The binder covers a mostly helical surface on a HEAT repeat-containing protein from Streptomyces, along with the loops beside it. It is a nanobody (VHH) of 121 residues, whose three variable loops are CDR1, CDR2 and CDR3.

Target sequence: MSSFFDRSRNLTVIRDVDVACTQLEQALADADPTLVPGLQHALDLLRNLPSSEEDLTTEWARGVLAAAGVDPKHEVRATKALRDAKPELSLAAAVEIAKKVAR

Starting nanobody: QVQLQESGGGVVGPGGSLRLACAFSGRTFGLLAMAWFRQTPGEERDFVAAIYRLFGSTSYGDFVEGRFTITRDNAKNTVNLQMNFLKPEDTADYYCAAILPVSGGRAKHYWGQGTQVTVSS

Modelled complex:
């Protein structure tokens, strides 16, 4: 699936999670030994978050449809809600995203 | 568990402005969105506005017509709704909601207690 945002096809996504992971890794390098297990556990939790462009797009879309009270299987309403939240989405991209959330 | 507390409601004349705030705390990991809804007696809650965790995205109900702006302050853990050009039709209980994922690809709304907005002459 190509990105649902034209800019996101050409966009390097730097997630706050990636920045947080880098900071935790730096903290681990200098950490008091009593803090290491907690810092490592936090790092493991962040690394297990969804990170693919498809996962992020689906996560965003799930939030949009939930806020609008729209059943993802109702393709027309779902497509409208997604395009209202991100007007630069093409109709085709919004339809494909809605189908993925509906699965 | 998410905890939500709204403030900023009150009485204002037509054309006036109010700023609602929602303080949130507790378990917000994986938060999909923060949102505002409104409700008049005997009716279902109407969607007002949402701000999503990802892509800097926001949504507004059609009746907002550009009059309201939702913002989030991550440092203060608050979500705000700036309401301008208020009309009598905007009179309602306003609820803050946190929207989190649950199993099966679904989402669950966690609600605040509500804050009353009354627009009258």
């Amino acid at each position: 699936m190509s990105s649902f945002f034209d800019r996101s096809r050409n966009l390097t996504v730097i997630r706050d999670v990636d920045v947080a992971c880098t900071q935790l890794e730096q903290a681990l390098a200098d950490a008091d030994p009593t803090l290491v297990p907690g810092l490592q556990h936090a790092l493991d939790l962040l690394r297990n978050l969804p990170s693919s462009e498809e996962d992020l797009t689906t996560e965003w879309a799930r939030g949009v449809l939930a806020a609008a009270g729209v059943d993802p299987k109702h393709e027309v309403r779902a497509t409208k809600a997604l395009r209202d939240a991100k007007p630069e989405l093409s109709l085709a991209a919004a339809v494909e995203i809605a189908k993925k959330v509906a699965r | 568990q998410v905890q939500l507390q709204e403030s900023g409601g009150g009485v204002v004349g037509p054309g006036g402005s109010l700023r609602l705030a929602c303080a949130f705390s507790g378990r917000t990991f994986g938060l999909l969105a923060m949102a505002w809804f409104r409700q008049t007696p005997g009716e279902e809650r109407d969607f007002v506005a949402a701000i999503y965790r990802l892509f800097g995205s926001t949504s507004y109900g059609d009746f907002v017509e550009g009059r309201f702006t939702i913002t989030r302050d991550n440092a203060k853990n608050t979500v705000n709704l700036q309401m301008n050009f208020l009309k009598p039709e905007d009179t309602a209980d306003y609820y803050c909601a946190a929207i989190l994922p649950v199993s099966g690809g679904r989402a669950k709304h966690y609600w605040g207690q509500g804050t009353q907005v009354t627009v009258s002459s």

Residues are numbered sequentially along each chain, without an antibody numbering scheme. Every swap is in the binder, and each mutant is built on the best design so far. All structures and binding effects described here are computed, not measured.

## Mutant 1: F55D

Binder F55, in CDR2, rests against target F4, F5, L56 and W60. In the prediction, the F55D change seems to hurt badly. The mutant has no reliable placement on the target. Aspartate replaces a large nonpolar ring with a small charged group, which is probably costly to bury among these hydrophobic side chains.

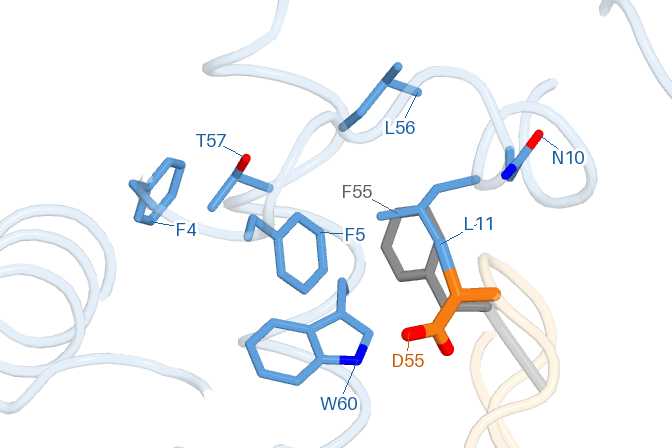
F55D near target F4, F5, L56 and W60, with the old side chain gray, the new one orange and the target's residues blue. In every panel, a dashed line is a polar contact in that particular model; some don't hold up in repeat predictions, and the text doesn't count them.

## Mutant 2: H109F

Binder H109, in CDR3, lies against target A66 and hydrogen-bonds to its backbone. With H109F, predicted binding improves, and the swap is kept. Phenylalanine gives up the hydrogen bond but stays against A66, while binder F55 loses touch with target F4. A nonpolar ring probably suits alanine's methyl group better than the more polar histidine does.

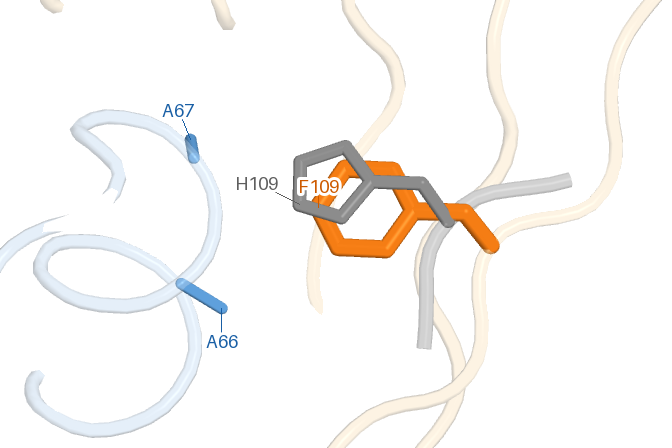
H109F beside target A66 and A67.

## Mutant 3: L54Y and K108R

Binder L54, in CDR2, touches target L56, E59 and W60, while K108, in CDR3, makes no lasting contact. With L54Y and K108R, predicted binding comes out about equal to that of the best design so far, so neither is kept. Tyrosine meets the same residues as leucine, and arginine remains unengaged. Position 54 apparently has room for a ring, with no evident gain from it.

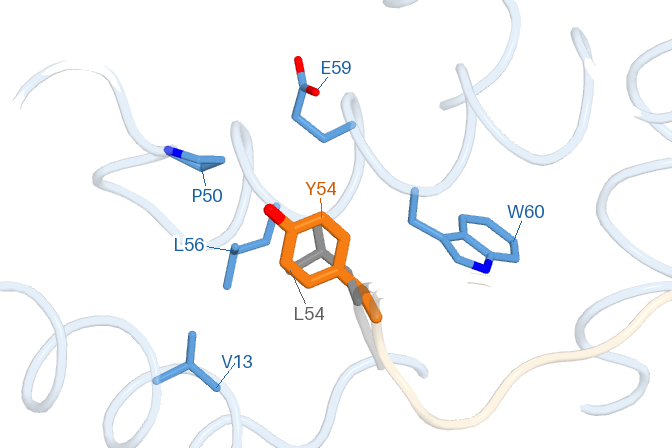
L54Y beside target L56, E59 and W60.

## Mutant 4: L54A and F55L

These CDR2 neighbors both touch target L56 and W60, with binder L54 also reaching E59 and F55 reaching T57. The L54A and F55L changes seem to hurt predicted binding severely. No dependable complex emerges. Both swaps shrink hydrophobic side chains and may leave the patch poorly covered, though their effects cannot be separated.

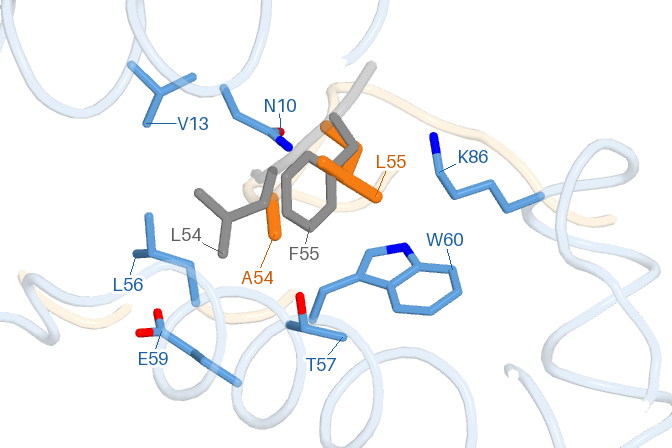
L54A and F55L, laid onto the earlier design's pose, near target L56, T57, E59 and W60.

## Mutant 5: L32F and Y52R

Binder L32, in CDR1, contacts target R62 and G63, and Y52, in CDR2, lies across target W60, G63, V64 and A67. With L32F and Y52R, predicted binding weakens sharply. The mutant's position on the target is uncertain. Arginine brings charge to a largely nonpolar helix face, and phenylalanine may crowd the close approach to G63. Either could be responsible.

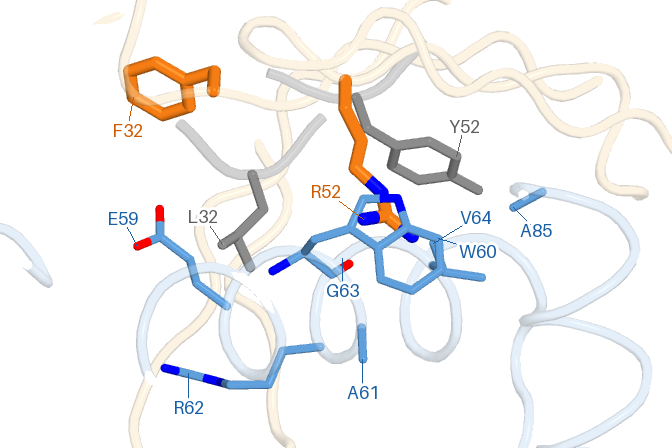
L32F and Y52R, laid onto the earlier design's pose, near target W60, R62, G63 and V64.

## Mutant 6: F29Y and S57R

Binder F29, in CDR1, leans on target L46 and L49, and binder S57, in CDR2, hydrogen-bonds to target W60. With F29Y and S57R, predicted binding comes out far weaker than for the best design so far. The model cannot settle on a bound arrangement. A long arginine may not fit serine's place, or the added hydroxyl may sit poorly among leucines.

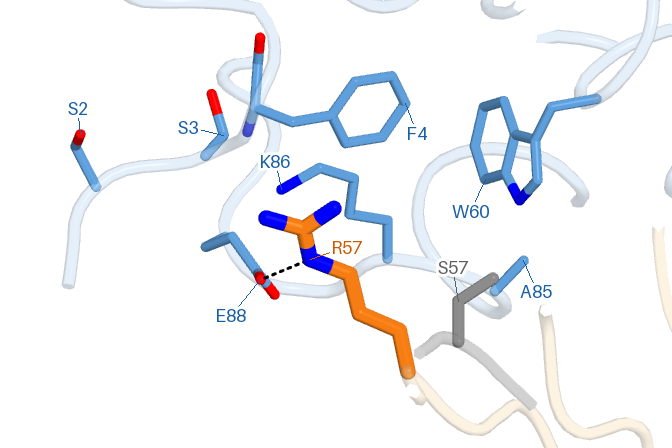
S57R near target W60, A85, K86 and E88.

## Mutant 7: F29Y and R106Y

Binder F29 again starts against target L46 and L49, while R106, in CDR3, only grazes target R62. The F29Y and R106Y changes seem to do great harm to predicted binding. There is no trustworthy complex to inspect. Suspicion falls on F29Y, which this mutant shares with the previous one, but it comes with another swap both times.

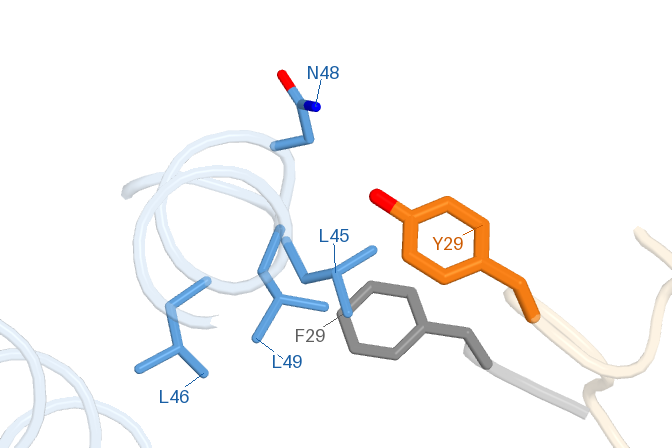
F29Y near target L45, L46 and L49.

## Mutant 8: G30D and F55Y

Binder G30, in CDR1, has no regular target partner, while F55 touches target L56, T57 and W60. With G30D and F55Y, predicted binding weakens. Tyrosine stays against W60 and hydrogen-bonds to T57 but loses L56, and the aspartate finds no partner. The hydrogen bond may be a poor trade for nonpolar contact, although replacing a flexible glycine could also strain CDR1.

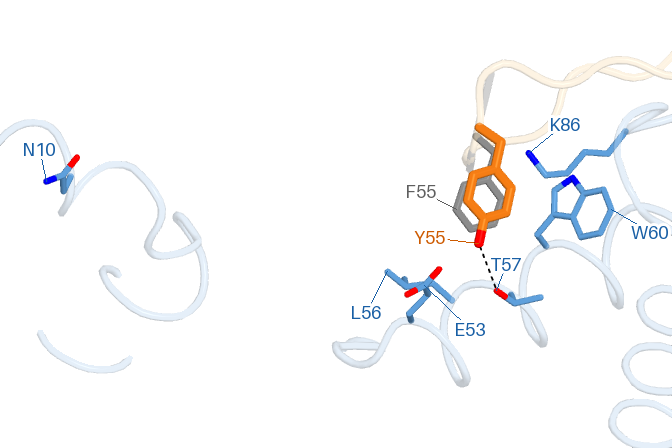
F55Y beside target L56, T57 and W60.

## Mutant 9: F109Y

Binder F109 sits against target A66. With F109Y, predicted binding comes out weaker than for the best design so far. Tyrosine hydrogen-bonds to the A66 backbone but loses the close packing, and binder F55 regains target F4. Both histidine and tyrosine make this backbone bond and both trail phenylalanine, suggesting that nonpolar contact is worth more here.

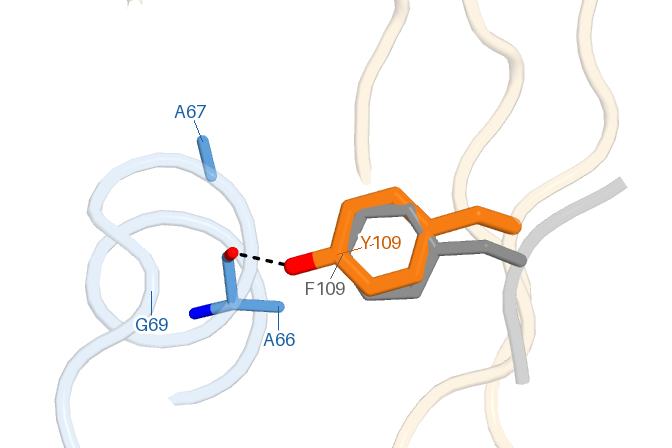
F109Y near target A66, A67 and G69.

## Mutant 10: Y52F and F55L

Binder Y52 covers target W60, G63, V64 and A67, and F55 meets target L56, T57 and W60. The Y52F and F55L changes seem to hurt greatly in the prediction. The mutant cannot be placed with any assurance. F55L also appears in mutant 4, so losing that ring is a plausible cause, but a role for the hydroxyl of Y52 cannot be excluded.

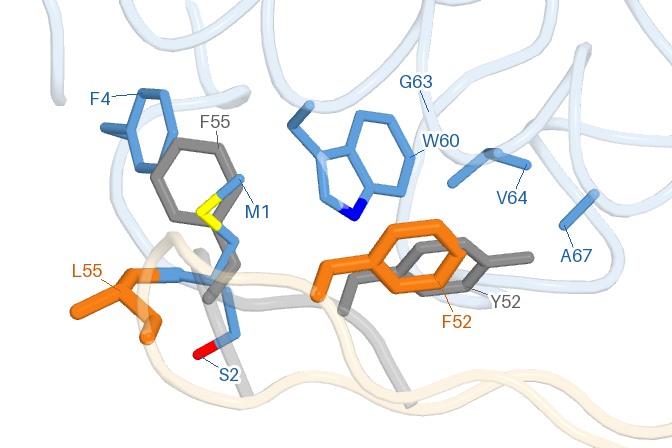
Y52F and F55L near target W60, G63, V64 and A67.

## Mutant 11: P101Q and F109Y

In CDR3, binder P101 brushes target R62, and F109 rests on target A66. With P101Q and F109Y, predicted binding weakens greatly. Glutamine lies against R62 and hydrogen-bonds to it, while tyrosine again bonds to the A66 backbone. F109Y alone costs less, so P101Q probably adds to the loss despite its new contacts, perhaps because proline helps hold the loop's shape.

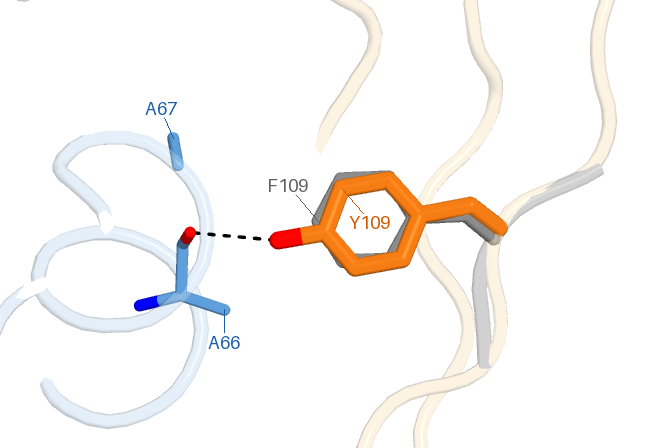
F109Y beside target A66 and A67.

## Mutant 12: L54P and G105D

Binder L54 contacts target L56, E59 and W60, and G105, in CDR3, lightly touches target R62. With L54P and G105D, predicted binding comes out much weaker than for the best design so far. No convincing bound structure results. Introducing proline and removing glycine both restrict the backbone, so either loop may be distorted. Proline also lacks the reach of leucine or tyrosine.

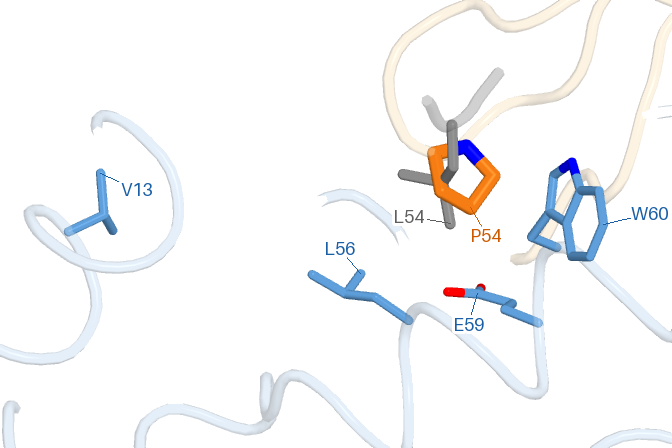
L54P near target L56, E59 and W60.

## Mutant 13: S103P and A107T

In CDR3, binder S103 makes no persistent contact, and A107 just reaches target A66. The S103P and A107T changes seem to help predicted binding, and both are carried forward. Threonine now fits against target R62 and A66, while proline stays off the target. The larger side chain may fill a gap and the proline may steady the loop, but neither can be credited alone.

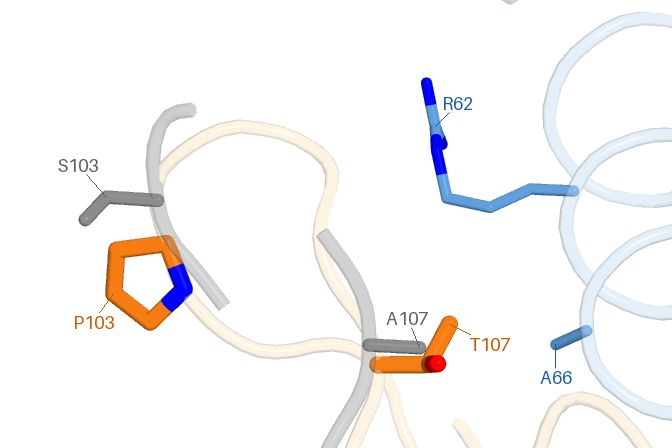
S103P and A107T, with target R62 and A66.

## Mutant 14: L54Y and L100T

Binder L54 lies against target L56, E59 and W60, while L100, in CDR3, has no consistent contact. With L54Y and L100T, predicted binding holds steady, and neither swap is kept. Tyrosine again preserves leucine's contacts, and threonine adds none. The salt bridge from binder R53 to target E59 disappears, so it may contribute little, or its loss may be offset elsewhere.

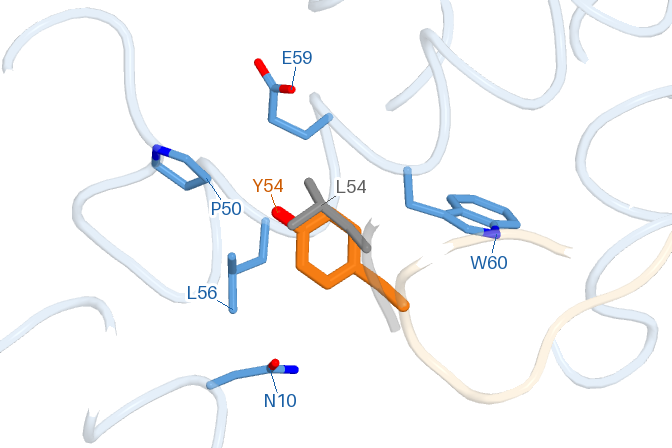
L54Y beside target L56, E59 and W60.

## Mutant 15: F29P and M34I

In CDR1, binder F29 now touches target L45 and L49, while M34 has no stable target contact. With F29P and M34I, predicted binding comes out stronger than for the best design so far, and both are kept. Neither new residue engages the target, so the contacts do not explain the gain. A better-shaped CDR1 is one possibility. The ring at 29 appears dispensable here, making lost leucine contacts a doubtful explanation for mutants 6 and 7.

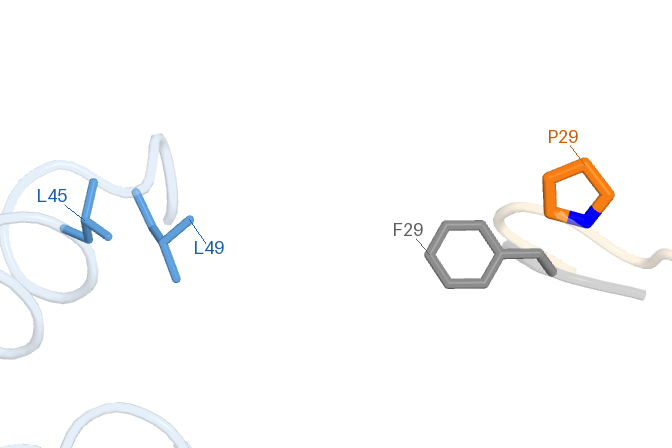
F29P near target L45 and L49.

## Mutant 16: S57R

Binder S57 nestles against target W60 and hydrogen-bonds both to it and to the backbone of target A85. The S57R change seems to hurt predicted binding badly. Arginine still touches W60 and forms a salt bridge with target E88, but it loses the hydrogen bonds and presses against the like-charged target K86. Binder S59 gains contact with A85, while binder F55 loses target T57 and W60. The bulky side chain probably disrupts CDR2 packing, and this swap alone could account for mutant 6.

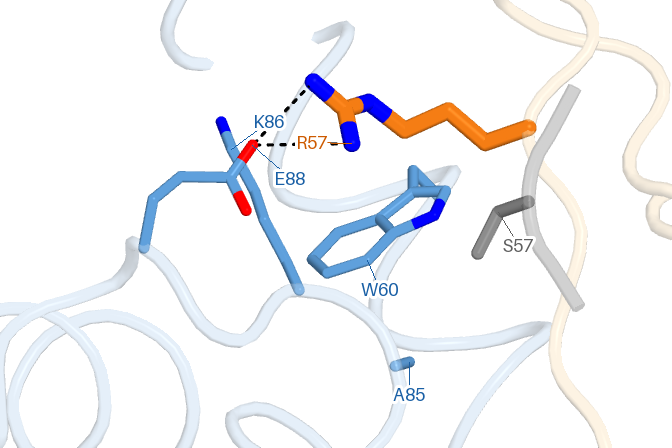
S57R among target W60, A85, K86 and E88.

## What the target favors

The best design overall is mutant 15, which carries F29P, M34I, S103P, A107T and H109F. It is predicted to bind far better than the starting nanobody, with moderate confidence in the modelled interface.

Final nanobody: QVQLQESGGGVVGPGGSLRLACAFSGRTPGLLAIAWFRQTPGEERDFVAAIYRLFGSTSYGDFVEGRFTITRDNAKNTVNLQMNFLKPEDTADYYCAAILPVPGGRTKFYWGQGTQVTVSS

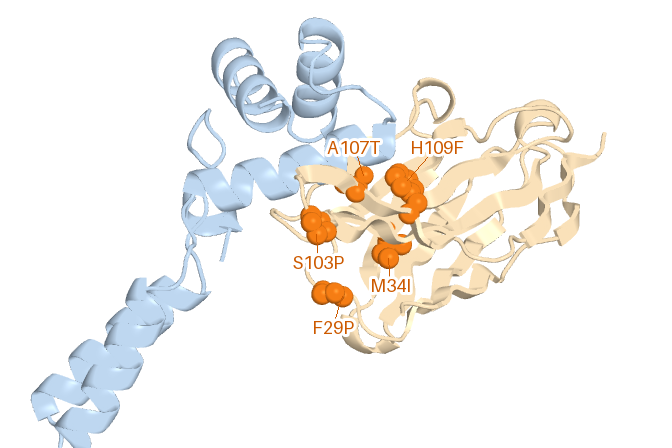
The whole final complex, with the target pale blue, the binder pale orange and the side chains that differ from the start as orange spheres.

The predictions favor close, largely nonpolar cover of the target helix from L56 to A67, with CDR2 gathered around target W60. Binder position 55 does best as phenylalanine, which in the final design also reaches target L11 and V13. Position 54 accepts leucine or tyrosine, and position 57 favors the small, hydrogen-bonding serine over arginine. Binder Y52 and L32 are worth retaining against the helix, although neither is changed in isolation.

Near target R62 and A66, the predictions favor phenylalanine at binder 109 and threonine at 107, the latter together with proline at 103. Binder F37, F47 and I99 cover target A67. Salt bridges from binder R53 to target E59 and from binder D62 to target K80 complete the modelled interface, though neither is shown to be essential.

The predictions argue against charge at binder 55, arginine at 57 and a polar ring at 109. With less certainty, they also discourage shrinking 54 and 55 or replacing P101. On this surface, a new hydrogen bond or salt bridge is not expected to repay the loss of good nonpolar packing.